Q: The target is CspC, a cold shock-like protein from Pseudoalteromonas, and the binder is a nanobody, each numbered sequentially along its chain.

Target: MFISGLVTNFNRAKEYGFMRQCDIQGGTLKTSGDDVFFHINNIDPLSLRYVNIGSVLHFEIIETDKGSKAINIFSPLQSSQQKTNNILFS

Starting nanobody: QVQLVESGGGLVQAGASLRLSCAASGSIDGDGIGVMGWYRQAPGKQRELVAAIIVRSGRANYADSVKGRFTISRDRAKNMVYLQMNSLKPEDTAVYYCNFLRLLSSGDYESWGQGTQVTVSS

Backbone model:
């Protein structure tokens, strides 16, 4: 099941970060829940250019002994960038 | 700053193969996160990402239109990135650009090559 998360921390030297689950409610981004750990090896390489603090990513959660972990991570901008460019120019 | 030079483009028949090379003027391996990508742009279309590879891990992915036909690879020691293109179709006709993205604590750094023409005749 894919959910959305807001990147709140990104340690580029150590190649990991944290997200918080988020949703758009009434035009406003709302975050909830605990931090979810991610490592860049679980991010789609096609999405890495869109990943920074403040980015919204889609992912699946798994639970580990060390807490929640994100897997199958991608940016909606990966696909929306192509669709958005098409919309802007069409 | 890293300079990128593509080579290996040309005119081929549908069904043929080509191998593109991208030579970087400096290390693509090092601090932070390094991502090499191949983009293409056909006349009248937007530039699109075709393949990307994480330099350190070698993990790669591809646009759906080229999966199973194209393979991205890198040689960390030689600062080279390659795109093996098999079973070429006329729709693959485009200028192909190499891209290097480095994500450092100090900021994002991005380099583009000048491009190499690939033309696939039917």
């Amino acid at each position: 099941m894919f959910i959305s998360g807001l990147v709140t921390n990104f340690n580029r030297a150590k190649e990991y970060g944290f997200m918080r689950q988020c949703d758009i409610q009434g035009g406003t981004l709302k975050t909830s829940g605990d931090d979810v750990f991610f490592h860049i090896n679980n991010i789609d390489p096609l999405s890495l250019r869109y990943v920074n603090i403040g980015s919204v990513l889609h992912f699946e959660i798994i639970e580990t002994d060390k807490g929640s972990k994100a897997i199958n991570i991608f940016s909606p901008l990966q696909s929306s960038q192509q669709k958005t460019n098409n919309i802007l120019f069409s | 700053q890293v300079q990128l030079v593509e080579s290996g483009g040309g005119l081929v028949q549908a069904g043929a193969s080509l191998r593109l090379s991208c030579a970087a003027s400096g290390s693509i391996d090092g601090d932070g996160i390094g991502v090499m990508g191949w983009y293409r742009q056909a006349p009248g279309k937007q530039r699109e990402l075709v393949a990307a590879i994480i330099v350190r891990s070698g993990r790669a992915n591809y646009a759906d239109s080229v999966k199973g036909r194209f393979t991205i690879s890198r040689d960390r020691a030689k600062n080279m990135v390659y795109l093996q293109m098999n079973s070429l179709k006329p729709e693959d006709t485009a200028v192909y650009y190499c891209n290097f993205l480095r994500l450092l604590s100090s900021g994002d750094y991005e380099s583009w090559g000048q491009g190499t023409q690939v033309t696939v005749s039917s």

Where is the site?

A: It spans the target's helical P45, L46, L48 and R49, strand residues F10 and E15, and loop residues R12, A13, I40, N41 and I43. All structures and outcomes here are computed, with no experiment behind them.

Q: The nanobody's V35, in CDR1, rests against target L48. How would V35→M change the interaction?

A: It is predicted to strengthen it, and this variant becomes the reference. Methionine keeps that contact, and binder L103 replaces I54 against target L48. A longer, flexible side chain may fill this hydrophobic patch better.

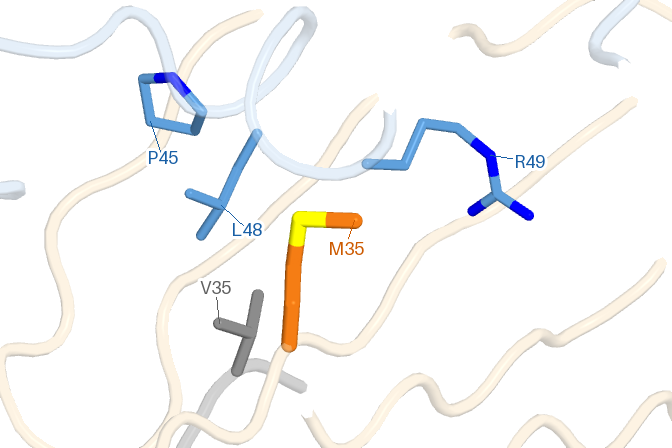
V35→M beside target P45, L48 and R49, with the old side chain gray, the new one orange and target residues blue. Dashes in these pictures mark polar contacts in a single prediction; the text counts only contacts that most of the models share.

Q: S57 in CDR2 has no steady contact, while L101 in CDR3 lies against target R49. Would S57→T/L101→M mature affinity?

A: No, predicted affinity erodes sharply. No reliable pose emerges, and neither edit can be singled out.

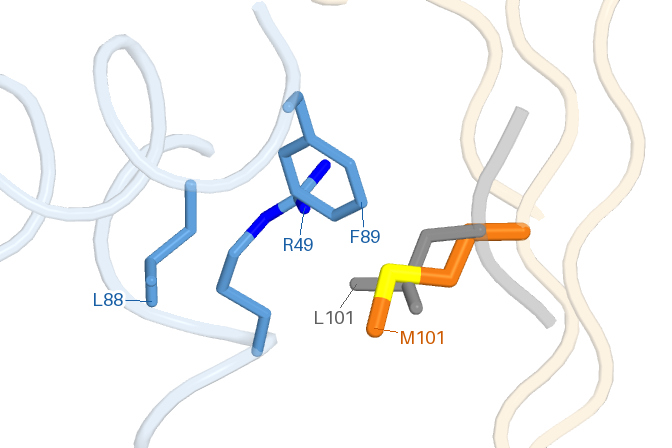
L101→M with target R49, L88 and F89.

Q: N61 in CDR2 hydrogen-bonds to target D44 and touches P45 and L46. Does N61→W do anything to binding?

A: Yes, it weakens predicted binding. Tryptophan keeps only target P45, the pose shifts, and binder R59 loses its bond to target I43's backbone. The ring may fit poorly among these particular neighbors.

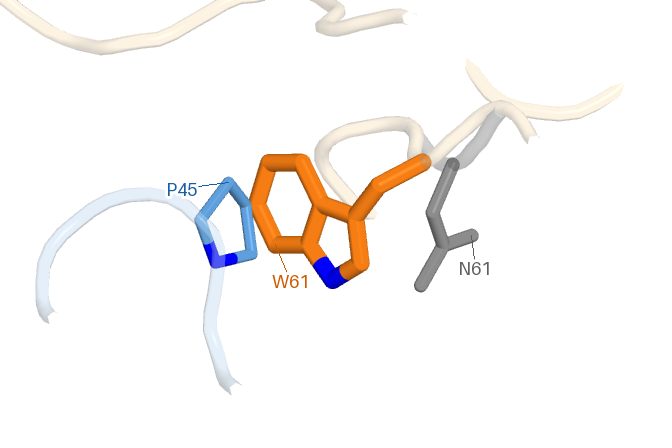
N61→W with target P45, the old binder laid onto the new pose.

Q: The backbone of L104, in CDR3, bonds to target R12. Is binding enhanced by L104→D?

A: No, it is greatly diminished in the prediction. The bond survives, so contacts don't explain the drop. Possibly the new charge sits badly near the binder's acidic D108.

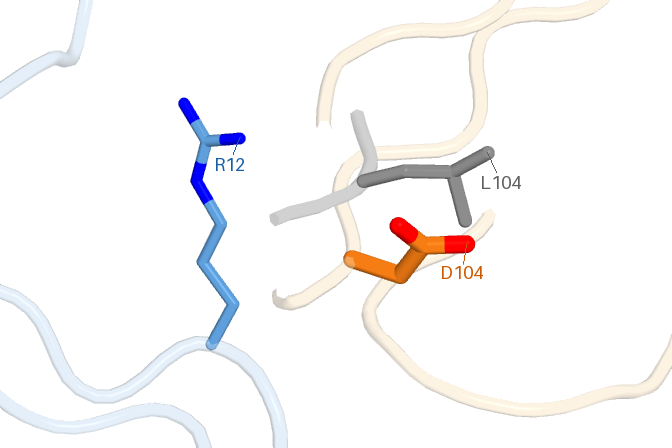
L104→D with target R12.

Q: A52 in CDR2 touches target P45. In CDR3, S105 grazes target R12 and A13, and Y109 has no steady partner. What would A52→I/S105→G/Y109→E do?

A: It is expected to weaken binding greatly. Isoleucine adds target L46, but the pose shifts and binder Y39 loses its hydrogen bond to target R49. Extra bulk may displace the nanobody, though the edits aren't separated.

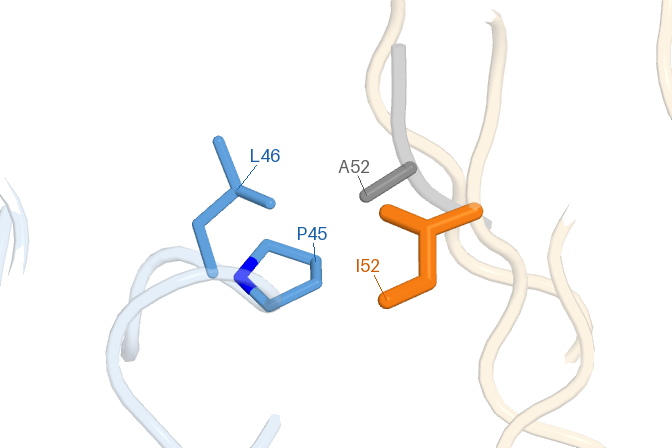
A52→I with target P45 and L46.

Q: R59 in CDR2 bonds to the target backbone at I40, N41 and I43, and leans on N41 and P45. Is R59→Y affinity-maturing?

A: No, modelled affinity falls. Tyrosine still leans on both but loses the backbone bonds, which probably matter in this pose.

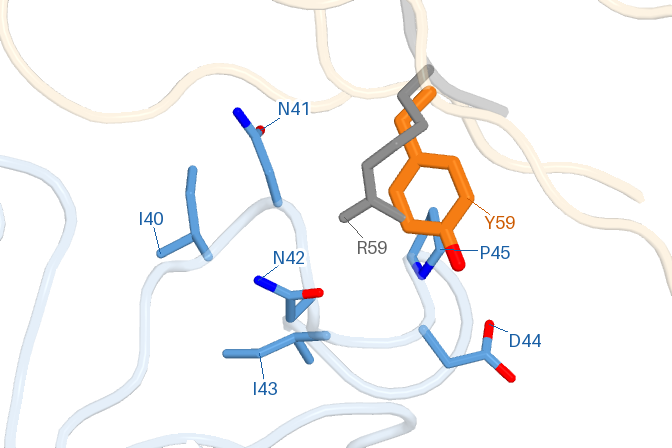
R59→Y with target residues I40 through P45.

Q: In CDR3, L104 has its backbone bond to target R12, and D108 forms a salt bridge with that arginine. Does L104→D/D108→N affect binding?

A: Yes, it strengthens predicted binding, and both edits join the reference. D104 keeps the bond, while N108 bonds to target R49's backbone. The pose shifts, bringing binder M35 and L49 onto target P45, and Y39 onto target L46. Since L104→D alone fares badly, D108→N makes the difference on that background, perhaps by relieving repulsion between aspartates.

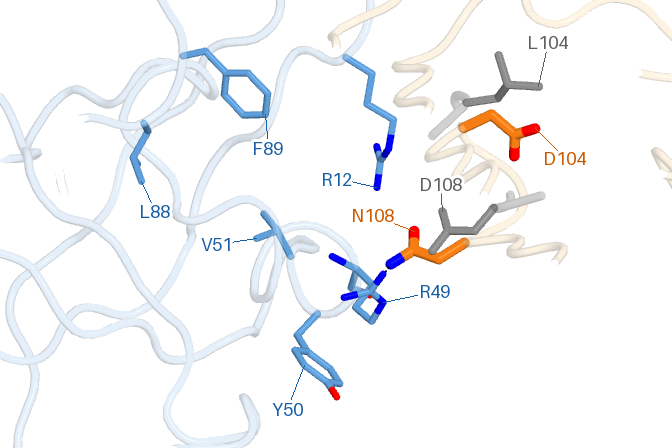
L104→D/D108→N with target R12, R49, Y50, V51, L88 and F89.

Q: A52 now touches F89 in the target's tail, and S105 brushes target R12. Is binding enhanced by A52→K/S105→D?

A: No, it is predicted to be much diminished, with no dependable pose. Lysine may be too long and charged for its hydrophobic surroundings, though the aspartate could contribute.

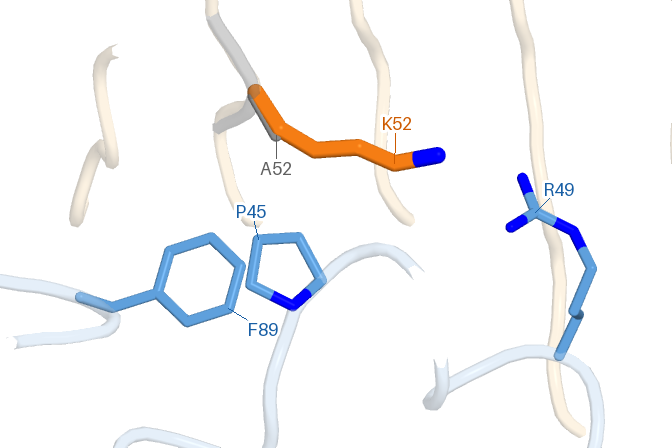
A52→K laid onto the earlier pose, with target P45, R49 and F89.

Q: D31 in CDR1 grazes target A13. In CDR2, R56 forms a salt bridge with target E15 and bonds to A13's backbone, while A60 pairs backbones with target S90. How would D31→I/R56→N/A60→T change things?

A: It would greatly weaken the modelled interaction. I31 and T60 find no steady partner, and N56 only skims target E15. The pose shifts and binder R59 takes over the salt bridge, apparently without making up the losses.

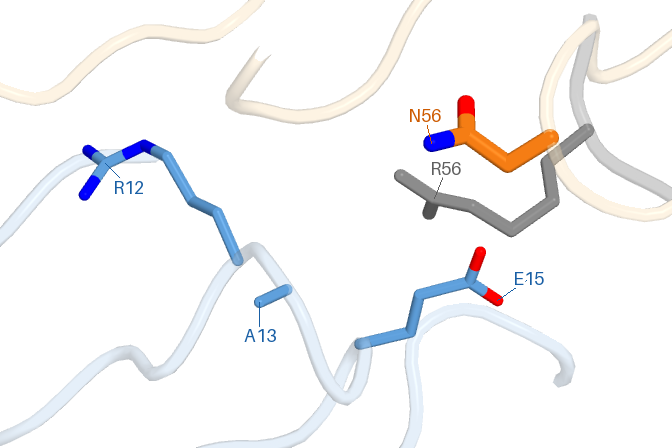
R56→N with target R12, A13 and E15.

Q: I33 in CDR1 nestles among target F10, R12, E15 and I40. N108 bonds to target R49's backbone, and E110 in CDR3 pairs with its charge. Would I33→L/N108→Q/E110→W mature affinity?

A: No, computed affinity drops steeply, and the pose becomes uncertain. Tryptophan cannot keep the salt bridge, one plausible cause among these edits.

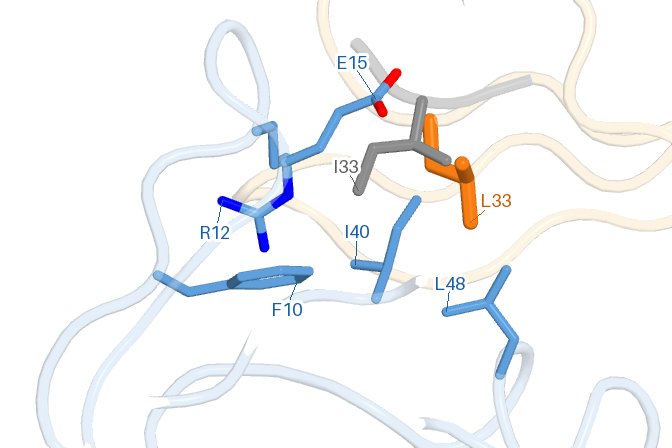
I33→L laid onto the earlier pose, with target F10, R12, E15, I40 and L48.

Q: M35 contacts target P45, L48 and F89, while R59 lies along target F89 and S90. Does M35→Y/R59→L alter binding?

A: Yes, predicted binding is far weaker, with no convincing pose. A rigid ring may not fit where methionine bends, but its effect isn't isolated.

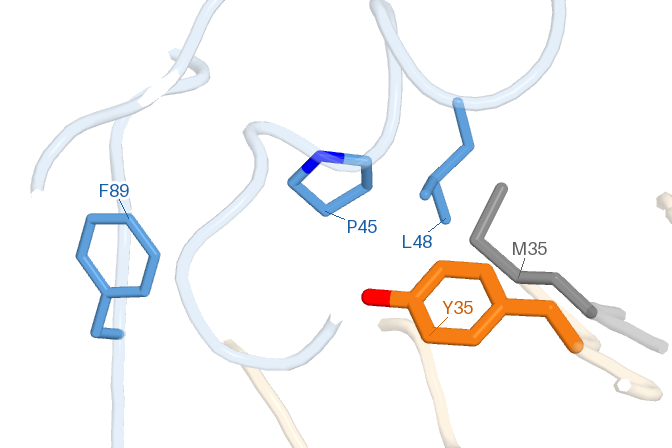
M35→Y with target P45, L48 and F89.

Q: G32 in CDR1 just reaches target R12, and I53 in CDR2 just reaches target F89. Does G32→H/I53→D enhance binding?

A: No, the prediction is much worse. Neither new residue makes steady contact, and the links from binder R56 to target E15 and binder D104 to target R12 break. The edits may distort their loops.

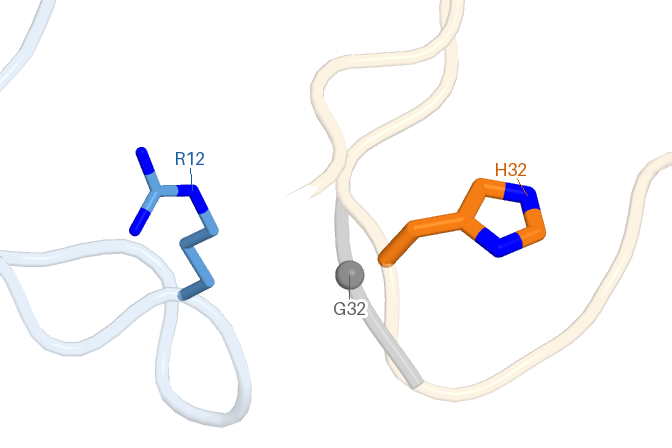
G32→H with target R12.

Q: A60 has that backbone pairing with target S90. How would A60→W change the interaction?

A: It is predicted to weaken it. The pairing goes and tryptophan only brushes target P45. The pose shifts, pulling binder Y39 off target L46 and binder L49 off target P45, so the bulk seems to disrupt more than it adds.

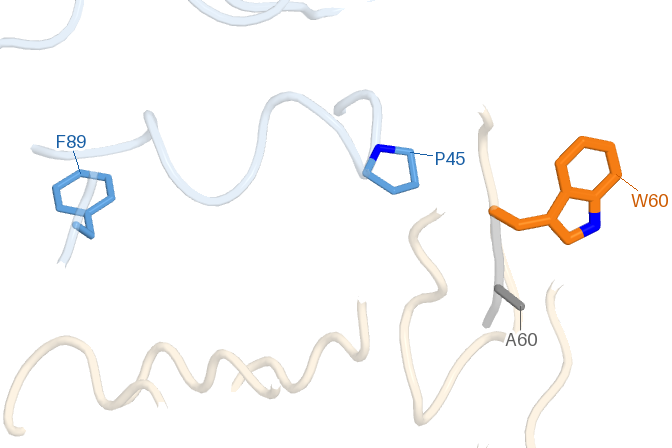
A60→W with target P45 and F89.

Q: R56 holds target A13 and E15, L101 rests on target L48 and R49, and N108 bonds to target R49's backbone. Is R56→L/L101→Y/N108→I affinity-maturing?

A: No, expected affinity erodes badly, and no credible pose remains. Losing polar side chains while enlarging a packed one offers several possible causes.

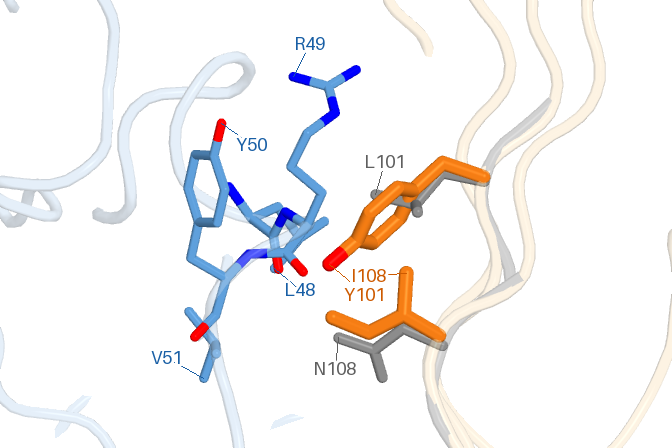
L101→Y/N108→I laid onto the earlier pose, with target L48, R49, Y50 and V51.

Q: Does L101→H alone do anything, given leucine's contacts with target L48 and R49?

A: Yes, it greatly weakens predicted binding, leaving the pose unresolved. A flat, polar ring probably suits target L48 and the hydrocarbon stem of R49 less well than leucine does.

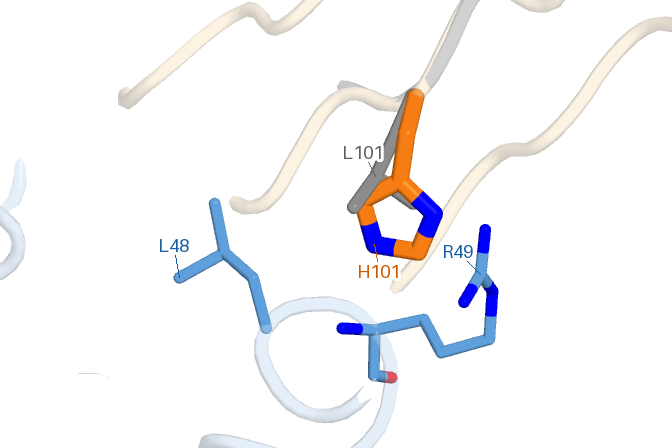
L101→H laid onto the earlier pose, with target L48 and R49.

Q: With R56 gripping target A13 and E15, and S105 grazing target R12, is binding enhanced by R56→Y/S105→G?

A: No, modelled binding is sharply diminished, without a trustworthy pose. Tyrosine lacks the charge to pair with target E15, and glycine may loosen CDR3.

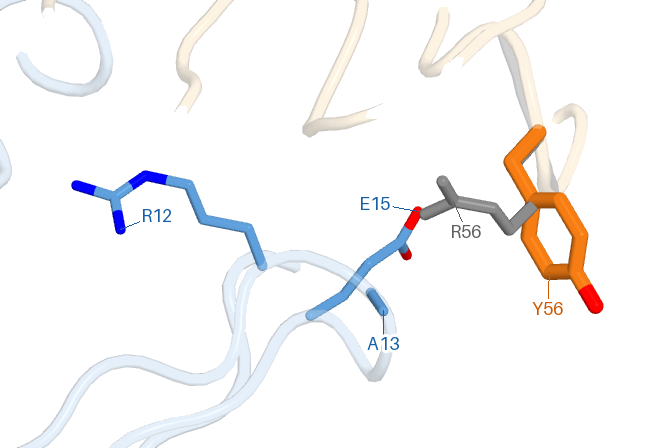
R56→Y laid onto the earlier pose, with target R12, A13 and E15.

Q: G32 has only its light touch on target R12. What would G32→L do?

A: It is predicted to weaken binding severely, and no clear pose forms. CDR1 may need glycine's small size or backbone freedom here.

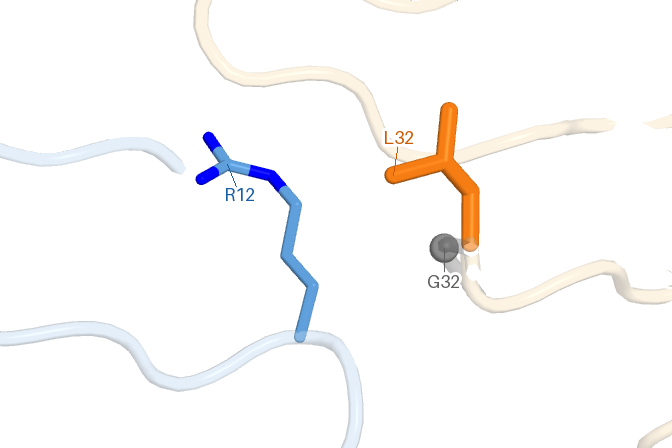
G32→L laid onto the earlier pose, with target R12.

Q: R59 lies along target F89 and S90. N61 touches target P45 and F89 and bonds to the backbone of I87 and L88. S106 in CDR3 has no steady contact. Would R59→F/N61→W/S106→D mature affinity?

A: Yes, predicted affinity improves, and this becomes the reference. Both rings leave the tail for target N41, and W61 also covers target P45 and bonds to I43's backbone. D106 has no steady partner, and binder D104 and N108 lose their hydrogen bonds to the target. N61→W alone hurt an earlier reference, so context seems to matter. The rings may cooperate, but no edit is isolated.

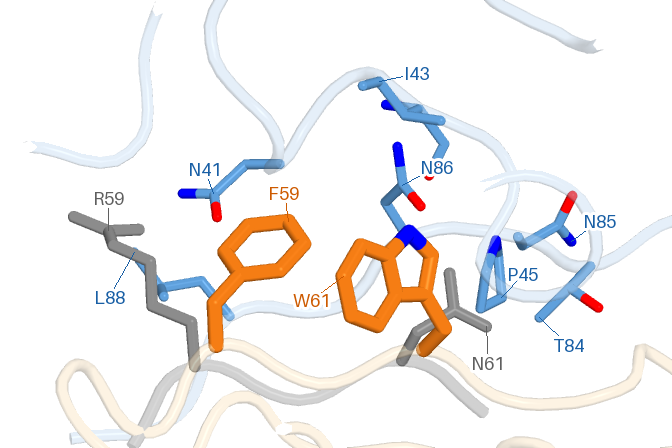
R59→F/N61→W with target N41, I43, P45 and nearby tail residues.

Q: I54 in CDR2 contacts target I40, and E110 has its salt bridge with target R49. Does I54→F/E110→Y change binding?

A: Yes, it is computed to be far weaker. F54 adds target N41 and L48, and Y110 touches target L88. However, target R49 loses the salt bridge and its bond to binder Y39, and binder W61 leaves target N41. Those losses probably outweigh the added packing.

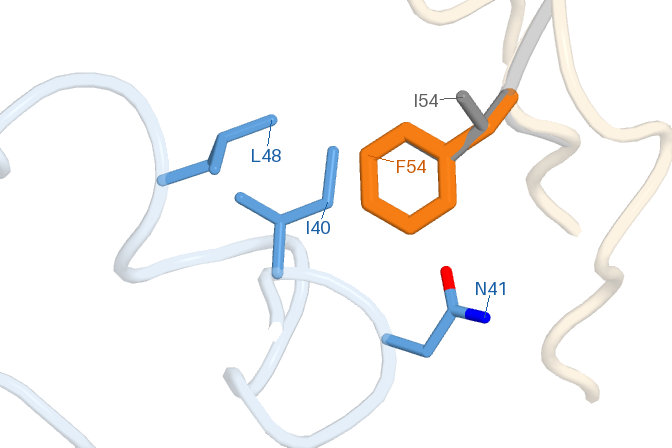
I54→F with target I40, N41 and L48, the old binder laid onto the new pose.

Q: Which design is best overall?

A: The one carrying V35→M/R59→F/N61→W/L104→D/S106→D/D108→N. Its predicted binding is far better than the start's, with a confidently modelled interface.

Final nanobody: QVQLVESGGGLVQAGASLRLSCAASGSIDGDGIGMMGWYRQAPGKQRELVAAIIVRSGFAWYADSVKGRFTISRDRAKNMVYLQMNSLKPEDTAVYYCNFLRLDSDGNYESWGQGTQVTVSS

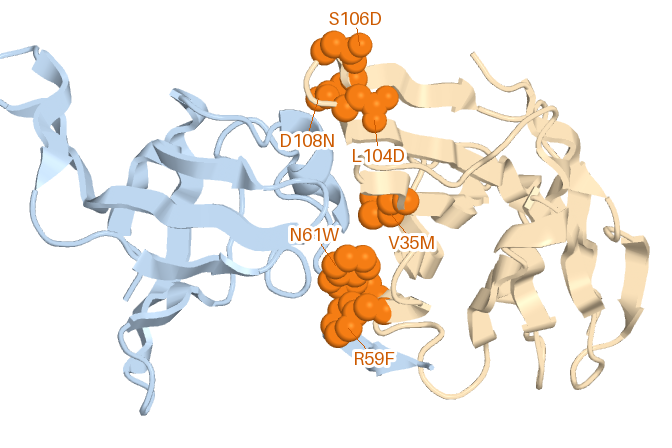
The final complex, target pale blue and binder pale orange, with side chains that differ from the start as orange spheres.

Q: What does this target want from a binder?

A: The predictions favor aliphatic side chains over its hydrophobic surface: binder M35, L49, L101 and L103 around target P45, L46 and L48, and binder I33 and I54 around target F10 and I40. Aromatics at binder 59 and 61 suit target N41 and P45 in the final combination, though each single aromatic edit there fares worse.

They also favor keeping binder R56 opposite target E15, and binder E110 and Y39 on target R49, although the evidence for R56 and E110 comes from combined edits. They disfavor replacing binder G32 or L101, adding bulk at 52 or 60, and placing aspartate at 104 while D108 remains.